Designing a nanobody against a DUF3574 domain-containing protein

The starting design is a nanobody (VHH) with no reliably predicted position on its target, a DUF3574 domain-containing protein from Sphingomonadales, possibly represented here by one domain. All structures and outcomes below come from a structure prediction model, and real binding may differ.

Target sequence: MEYTHISRIYFGMAIPSGGAVSKEDWAAFEAENIAAYFPDGYTVLPAEGAWRDTDTGQTIHEPTIVVEVAHDGSAQTQAAIRIVATIYKTLFHQQAVMVQTARAEVGFI

Starting nanobody: DVQLQASGGGSVQAGGSLRLSCVASQNLGDDVPMGWYRQVPGSQRERVALIYRDVTFYAGSVEGRFTISRDNAKNSIYLQMNNLKPEDSAVYYCRADLAPIYWGQGTQVTVSS

Structure prediction before any mutation:
């Protein structure tokens, strides 16, 4: 694989109907989906997100897990990113999952 | 509410072929990821193949031997399994990644030496 891109997938941990994605739920999701689709490697970054709820006008603050993947920009990898985001959105009732992709020079020293 | 009906399992000798079918109770379209999973007793289900639009994914252990396909006119996905090995023996389940996720009933595949 020629690494020419970096993608970040932002997984908010709040559940709109109440509650949060537990540590156990995340571990299961990561093992079944993230590890399965990105066997060549990925990085998990703990983070805090804040966004305005467009329905209420309130700022929502939530723990967020960011998964970062270096890849070749192939259709296969882009589909994998979209599928993983779609599964998370479905399982945890998210309104959206933010995905950022940028071209990058990736090296290993 | 979506129902998925998996079929096509059976017994076959090593090196043989089987084709699994999964029929959805309604048209799901291309934007719903669908796939095949398998389970050996005492283990968790593992993903075997997944289709999303025109892109397919396979577990490394089946790549080159199994082919997933989708026929939206029949609300169906298929798994063509060639060159079957004893380690492919499992209950196979189809899944649709909707809200919520829907699973089909299992179909048994048994591969003899």
């Amino acid at each position: 694989m020629e690494y020419t891109h970096i993608s970040r997938i932002y997984f908010g941990m709040a559940i709109p109907s109440g509650g949060a994605v537990s540590k156990e739920d995340w571990a299961a999701f990561e093992a079944e989906n993230i590890a399965a689709y990105f066997p060549d490697g990925y990085t998990v970054l703990p983070a805090e997100g804040a966004w305005r709820d467009t329905d209420t006008g309130q700022t929502i603050h939530e723990p967020t897990i960011v998964v970062e993947v270096a890849h070749d920009g192939s259709a296969q990898t882009q589909a994998a990113i979209r599928i993983v985001a779609t599964i998370y959105k479905t399982l945890f009732h998210q309104q959206a999952v933010m995905v950022q992709t940028a071209r990058a020079e990736v090296g290993f020293i | 509410d979506v129902q998925l009906q998996a079929s096509g399992g059976g017994s076959v000798q090593a090196g043989g072929s089987l084709r699994l079918s999964c029929v959805a109770s309604q048209n799901l379209g291309d934007d719903v990821p669908m796939g095949w999973y398998r389970q050996v007793p005492g283990s968790q289900r593992e993903r075997v193949a997944l289709i999303y639009r025109d892109v397919t994914f396979y577990a490394g252990s089946v790549e080159g031997r199994f082919t997933i396909s989708r026929d939206n006119a029949k609300n169906s996905i298929y798994l063509q399994m060639n060159n079957l090995k004893p380690e492919d023996s499992a209950v196979y389940y189809c899944r649709a990644d909707l809200a919520p996720i829907y699973w089909g009933q299992g179909t048994q595949v048994t591969v003899s030496s």

Each round mutates the parent sequence, meaning the best design so far, and is judged against it. Residues are numbered sequentially along each chain, not by an antibody scheme, and CDR1 to CDR3 are the binder's variable loops. All mutations are in the binder.

1. How does Phe57→Tyr fare, adding a hydroxyl to a CDR2 ring that has no established target partner? Prediction: It is disfavored by the calculation, and Phe57 stays. The variant cannot be placed reliably either, so contacts offer no explanation.

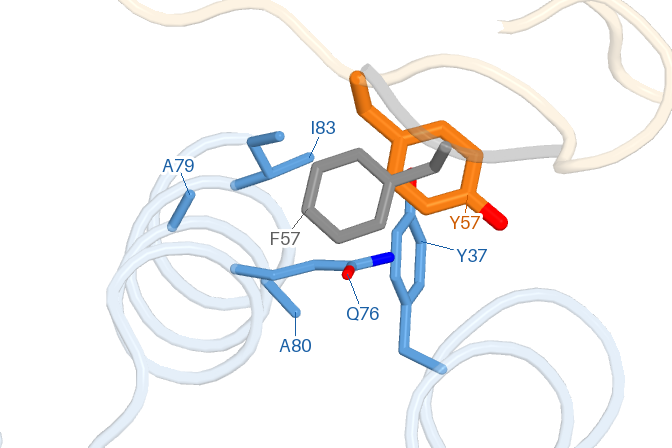
Phe57→Tyr, with the old side chain gray, the new one orange, and target residues Tyr37, Gln76, Ala79, Ala80 and Ile83 blue. Only one of the repeated predictions is pictured each time, with dashes for its possible hydrogen bonds; the description keeps to bonds found in a majority of the models.

2. What follows from pairing Arg53→Glu in CDR2 with Ala99→Pro in CDR3, two sites whose contacts are unknown? Prediction: The calculation is about indifferent, and neither mutation is kept. Reversing a charge while restricting the CDR3 backbone leaves the binder's position unresolved.

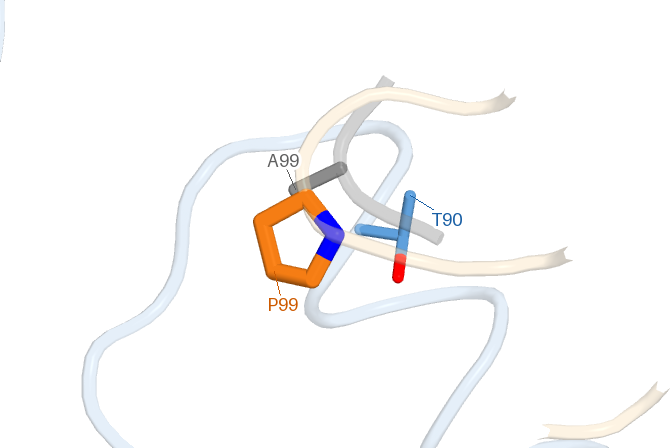
Ala99→Pro, shown with target Thr90.

3. Tyr52 in CDR2 also has no defined contacts. What does Tyr52→Ile do by exchanging its aromatic ring for a smaller, branched side chain? Prediction: The calculation disfavors it, so tyrosine remains. The ring may offer useful surface, but there is no dependable complex to confirm this.

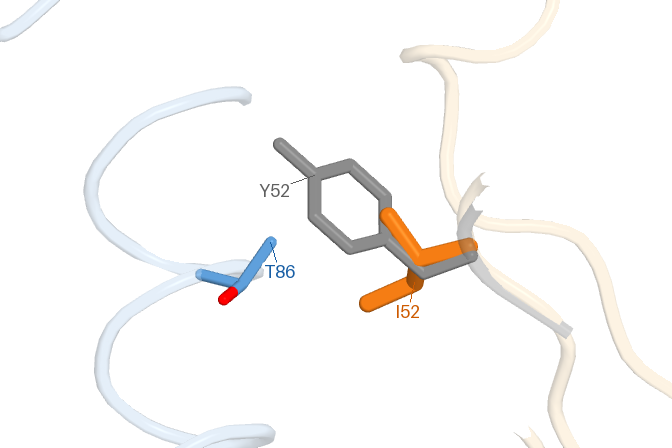
Tyr52→Ile near target Thr86, with the old binder laid onto the new pose.

4. Val55 in CDR2 has no known partner. How does Val55→Leu, one carbon larger and still nonpolar, compare? Prediction: Leucine is disfavored and set aside. The docking stays uncertain, leaving the cause open.

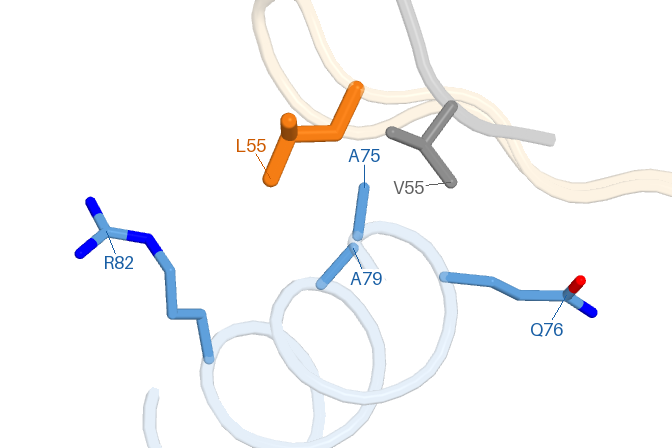
Val55→Leu, shown with target Ala75, Gln76, Ala79 and Arg82.

5. What happens when Arg53→Thr replaces a long, positive CDR2 side chain, its contacts still undefined, with a short, neutral one? Prediction: The result is essentially unchanged, and the parent sequence keeps arginine. Thr53 makes no consistent contact with the target. Together with round 2, this suggests that the side chain here matters little at this stage.

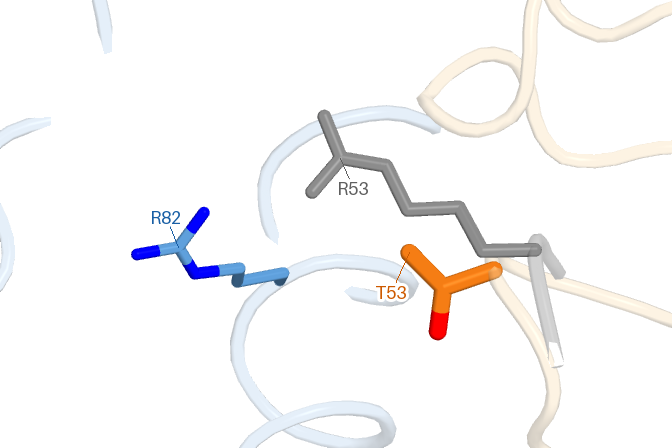
Arg53→Thr, shown with target Arg82.

6. Val55→Phe in CDR2 and Asp97→Tyr in CDR3 put aromatic rings at two sites without established contacts. How does the pair fare? Prediction: It is favored by the calculation, and both mutations enter the parent sequence. The binder now settles on a helical surface, with Phe55 against target Ala75, Gln76 and Ala79, and Tyr97 against target Ile87. Small alanines plausibly let a ring lie close to the helix, while isoleucine suits a ring better than a charged carboxylate. This round cannot divide the credit between the mutations.

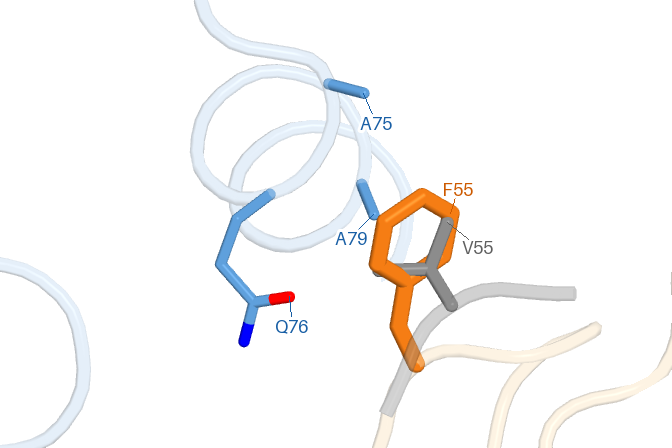
Val55→Phe, shown with target Ala75, Gln76 and Ala79.

7. Binder Phe57 now rests against target Tyr37, Gln76 and Ala80. What does Phe57→Tyr do in this setting? Prediction: The calculation disfavors it, and it is dropped. The binder loses its well-defined placement. The added hydroxyl may be hard to accommodate with the loop as it stands, since a buried polar group needs a suitably placed partner.

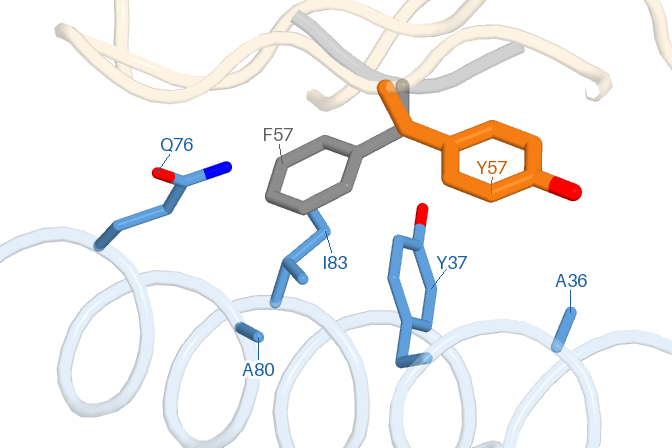
Phe57→Tyr, shown with target Ala36, Tyr37, Gln76, Ala80 and Ile83.

8. How does Phe57→Trp compare, offering a double ring to the same patch of target Tyr37, Gln76 and Ala80? Prediction: Tryptophan is disfavored, so Phe57 stays. No trustworthy arrangement of the two proteins emerges. A reasonable inference is that this site has limited room beyond a single ring.

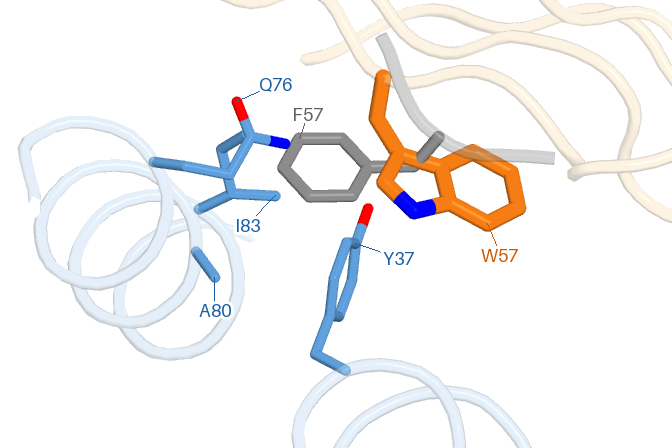
Phe57→Trp, shown with target Tyr37, Gln76, Ala80 and Ile83.

9. Binder Phe55 lies over target Ala75, Gln76 and Ala79. What comes of enlarging it with Phe55→Trp? Prediction: The calculation strongly disfavors the mutation, and phenylalanine is retained. The binder's position becomes uncertain, perhaps because the wider indole cannot lie against the helix without displacing the rest of CDR2.

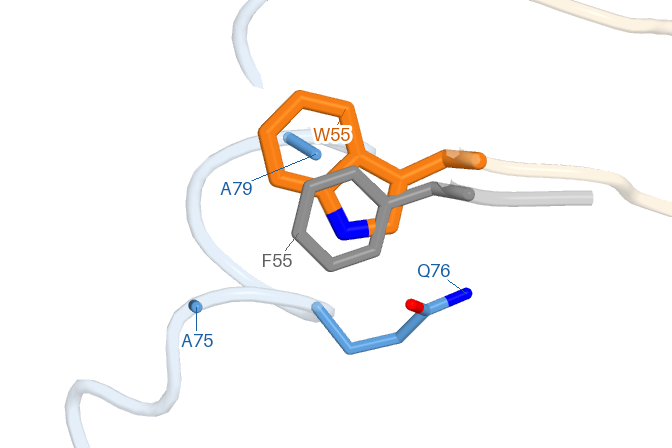
Phe55→Trp, shown with target Ala75, Gln76 and Ala79.

10. Leu50 in CDR2 makes a nonpolar contact with target Ile83. What is the effect of Leu50→Trp? Prediction: It is strongly disfavored, and Leu50 remains. The model no longer finds a convincing complex. Leucine against isoleucine is probably already a close fit, and a much bulkier side chain could hold the surfaces apart.

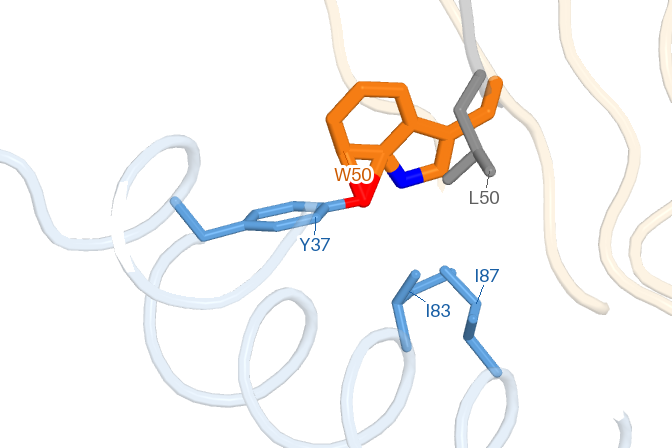
Leu50→Trp, shown with target Tyr37, Ile83 and Ile87.

11. Pro33 in CDR1 touches target Thr86, while binder Tyr52 lies against target Arg82 and Ile83. How do Pro33→Phe and Tyr52→Glu fare together? Prediction: The pair is disfavored by the calculation and discarded. Glutamate could in principle pair with target Arg82, but no reliable docking results. Lost ring packing at position 52, added bulk at position 33, or both could be responsible.

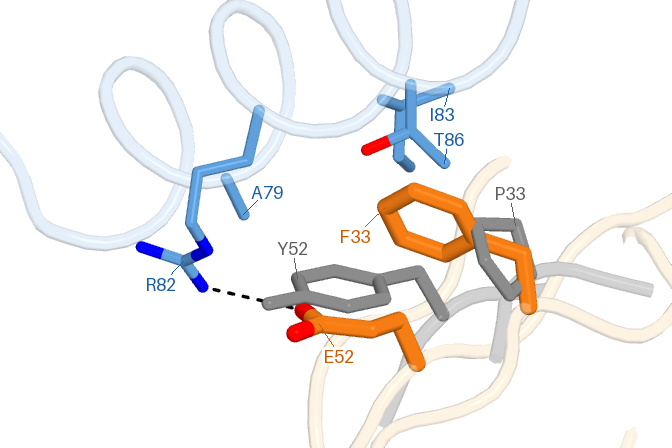
Pro33→Phe and Tyr52→Glu, shown with target Ala79, Arg82, Ile83 and Thr86.

12. In CDR3, Pro100 has no persistent target contact, and Ile101 meets target Thr90 and Leu91. What do Pro100→Asn and Ile101→Val do? Prediction: The calculation favors them, and both are carried forward. Asn100 brushes target Thr90 and His93, while Val101 keeps only the contact with Leu91. These modest contacts hardly explain the gain. Removing proline's constraint or trimming its neighbor may help the loop settle, though neither mutation is tested alone.

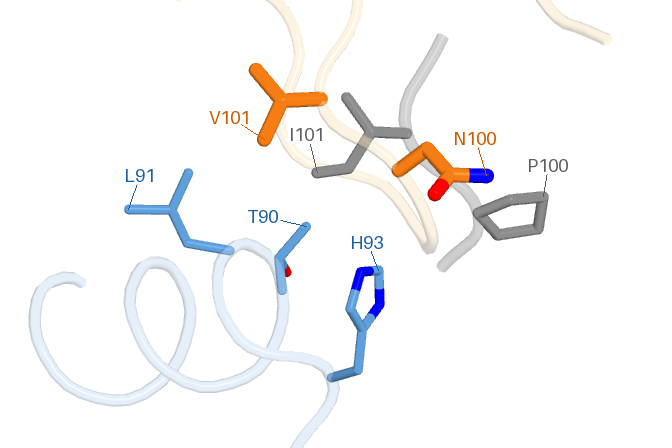
Pro100→Asn and Ile101→Val, shown with target Thr90, Leu91 and His93.

13. Binder Phe55 covers target Ala75, Gln76 and Ala79, and binder Tyr97 now meets target Ile87 and Thr90. What results from Phe55→Tyr with Tyr97→Asp? Prediction: This combination is disfavored, leaving the parent sequence as it is. Tyr55 keeps the same partners, but Asp97 only grazes target Thr86, Ile87 and Thr90. Thinner packing at position 97 seems the likelier cause, although the two mutations are not separated here.

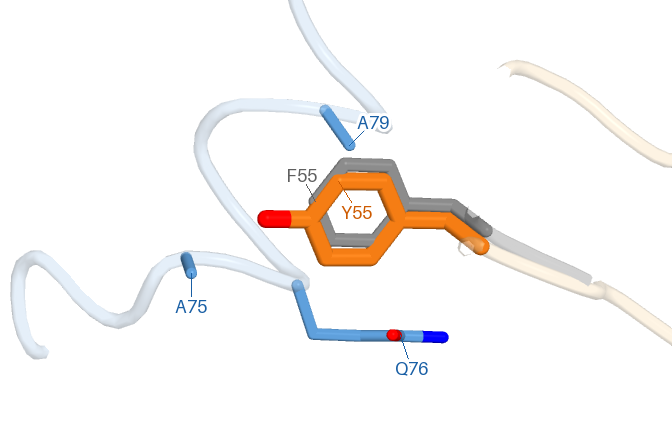
Phe55→Tyr, shown with target Ala75, Gln76 and Ala79.

14. In CDR2, Thr56 forms a backbone hydrogen bond to target Gln76, and Phe57 contacts target Tyr37, Gln76, Ala79, Ala80 and Ile83. How do Thr56→Pro and Phe57→Tyr compare? Prediction: They come out about level with the parent sequence and are not adopted. Pro56 preserves the backbone bond. Tyr57 gains hydrogen bonds to the backbone of target Gln76 and Ala80 but loses the Ala79 contact, and binder Arg47 stops packing against target Tyr37. Gains and losses may cancel. Tyrosine alone is disfavored in rounds 1 and 7, so its tolerance here may depend on Pro56 or the altered CDR3.

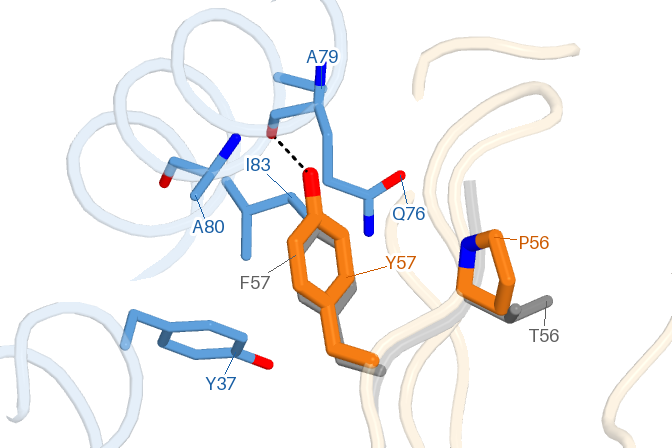
Thr56→Pro and Phe57→Tyr, shown with target Tyr37, Gln76, Ala79, Ala80 and Ile83.

15. What does Tyr97→Asp do by itself, replacing the CDR3 ring that lies against target Ile87 and Thr90? Prediction: The calculation strongly disfavors it, so Tyr97 stays. Asp97 still reaches target Ile87 but loses Thr90. This isolates the value of tyrosine, probably because a short, charged side chain covers little surface and is costly to bury beside isoleucine. The contacts do not explain why the setback is milder in round 13.

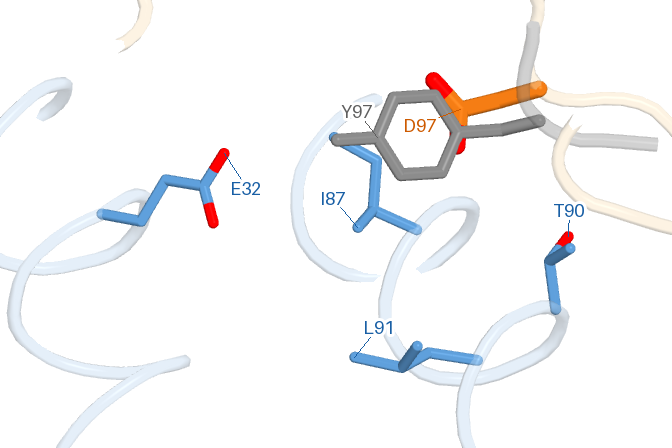
Tyr97→Asp, shown with target Glu32, Ile87, Thr90 and Leu91.

16. Tyr97→Lys puts a long, positive side chain where the ring meets target Ile87 and Thr90, with target Glu32 in the vicinity. How does it fare? Prediction: Lysine is strongly disfavored and is not kept. The binder can no longer be positioned with confidence. With both charges faring poorly, the site appears to prefer a broad, uncharged side chain.

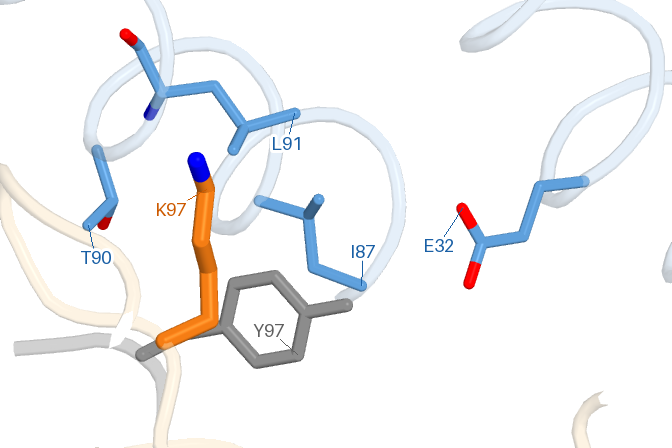
Tyr97→Lys with target Glu32, Ile87, Thr90 and Leu91, the variant laid onto the earlier design's pose.

17. Binder Pro33 sits against target Ile83 and Thr86, and binder Phe57 against target Tyr37, Gln76, Ala79, Ala80 and Ile83. What follows from Pro33→Tyr plus Phe57→Trp? Prediction: The pair is strongly disfavored by the calculation, and both are dropped. No dependable complex remains. Crowding around target Ile83 would fit rounds 8 and 11, but the share due to position 33 is unknown.

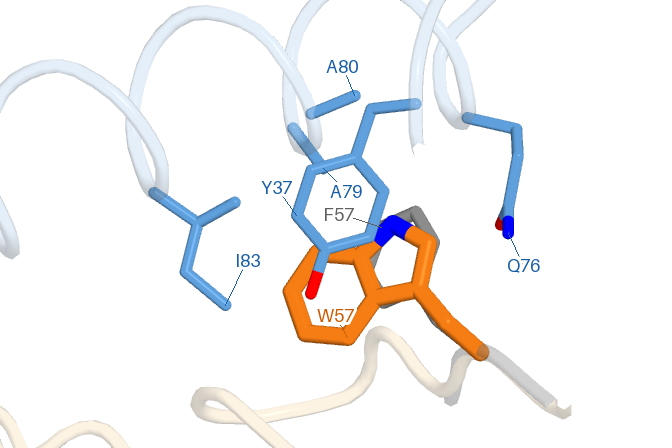
Phe57→Trp with target Tyr37, Gln76, Ala79, Ala80 and Ile83, the variant laid onto the earlier design's pose.

18. Binder Tyr97 rests on target Ile87 and Thr90, while binder Asn100 lightly touches target Thr90 and His93. What happens when Tyr97→Asp and Asn100→Pro restore the starting residues? Prediction: The calculation strongly disfavors the reversal, and the parent sequence stands. The binder's placement becomes unclear. Given round 15, losing the ring could account for the result without any added harm from proline.

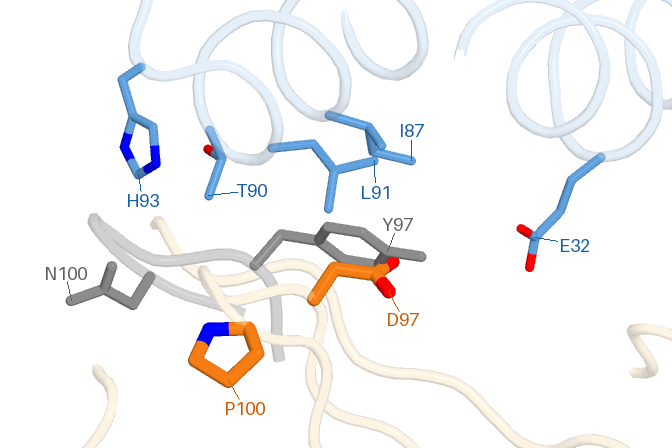
Tyr97→Asp and Asn100→Pro, shown with target Glu32, Ile87, Thr90, Leu91 and His93.

19. Leu98 in CDR3 makes only glancing contact with target Thr90. What is the effect of removing its side chain with Leu98→Gly? Prediction: Glycine is favored by the calculation and is kept. Gly98 forms a backbone hydrogen bond to target Thr90. Elsewhere, binder Leu50 gains contact with target Tyr37, while binder Arg47 loses its packing on that residue and its hydrogen bond to the backbone of target Glu32. Glycine's small size and flexibility probably let the main chain approach the helix.

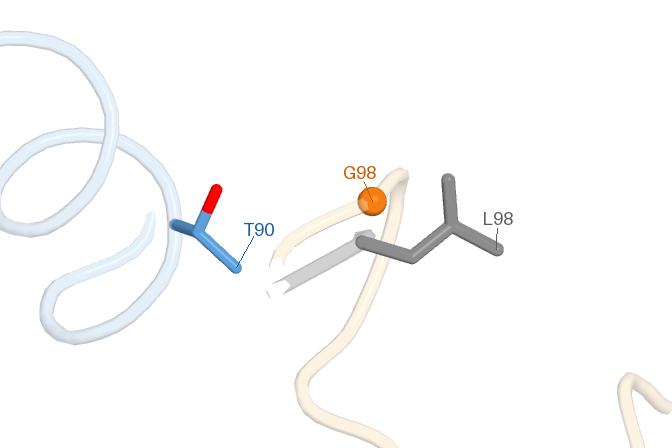
Leu98→Gly, shown with target Thr90.

The design from round 19 is the best overall. It carries Val55→Phe, Asp97→Tyr, Leu98→Gly, Pro100→Asn and Ile101→Val. The calculation strongly favors it over the start, although confidence in its predicted interface is only moderate.

Final nanobody: DVQLQASGGGSVQAGGSLRLSCVASQNLGDDVPMGWYRQVPGSQRERVALIYRDFTFYAGSVEGRFTISRDNAKNSIYLQMNNLKPEDSAVYYCRAYGANVYWGQGTQVTVSS

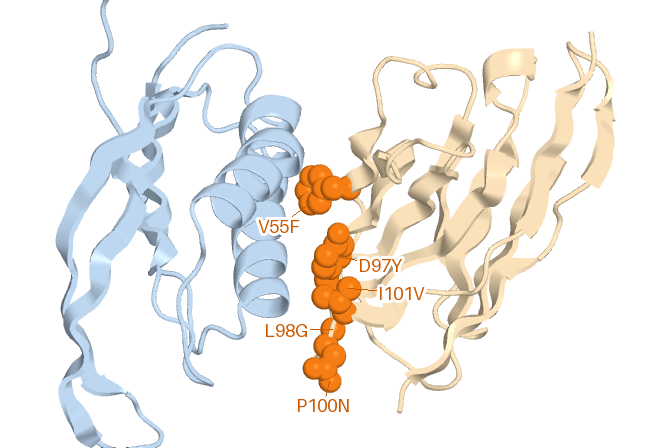
The whole final complex, with the target pale blue, the binder pale orange, and side chains that differ from the start as orange spheres.

For this target, the predictions favor a binder that covers the helical surface from Ala75 to Leu91 with well-fitted, largely nonpolar side chains. The clearest case is tyrosine at binder position 97, which lies on target Ile87, Thr90 and Leu91. In CDR2, they favor phenylalanine at 55, over target Ala75, Gln76 and Ala79, and at 57, spanning target Tyr37 and the stretch from Gln76 to Ile83. Binder Leu50 and Tyr52 add packing around target Ile83, and compact binder Pro33 meets target Thr86. In CDR3, glycine is favored at 98, and Asn100 and Val101 are favored as a pair, with the valine on target Leu91.

Polar contacts complete the modelled interface. Binder Thr56 and Gly98 make backbone hydrogen bonds to target Gln76 and Thr90, respectively. In the binder's framework, Tyr37 hydrogen-bonds to target Glu32, while Arg47 forms a salt bridge with that glutamate and hydrogen bonds to target Asn33 and Tyr37. Neither framework residue is tested by mutation. Binder Arg53 lies near the like-charged target Arg82, though replacing it in early rounds makes little difference.

The predictions argue against aspartate or lysine at binder position 97 and against tryptophan at 50, 55 or 57. Tyrosine at 57 at best breaks even, despite its added hydrogen bonds. Designs that replace Tyr52 or put a large aromatic ring at 33 are also disfavored, although position 33 is only ever changed alongside another. Overall, the calculation favors single aromatic rings against the helical surface and a CDR3 backbone free to come close to it.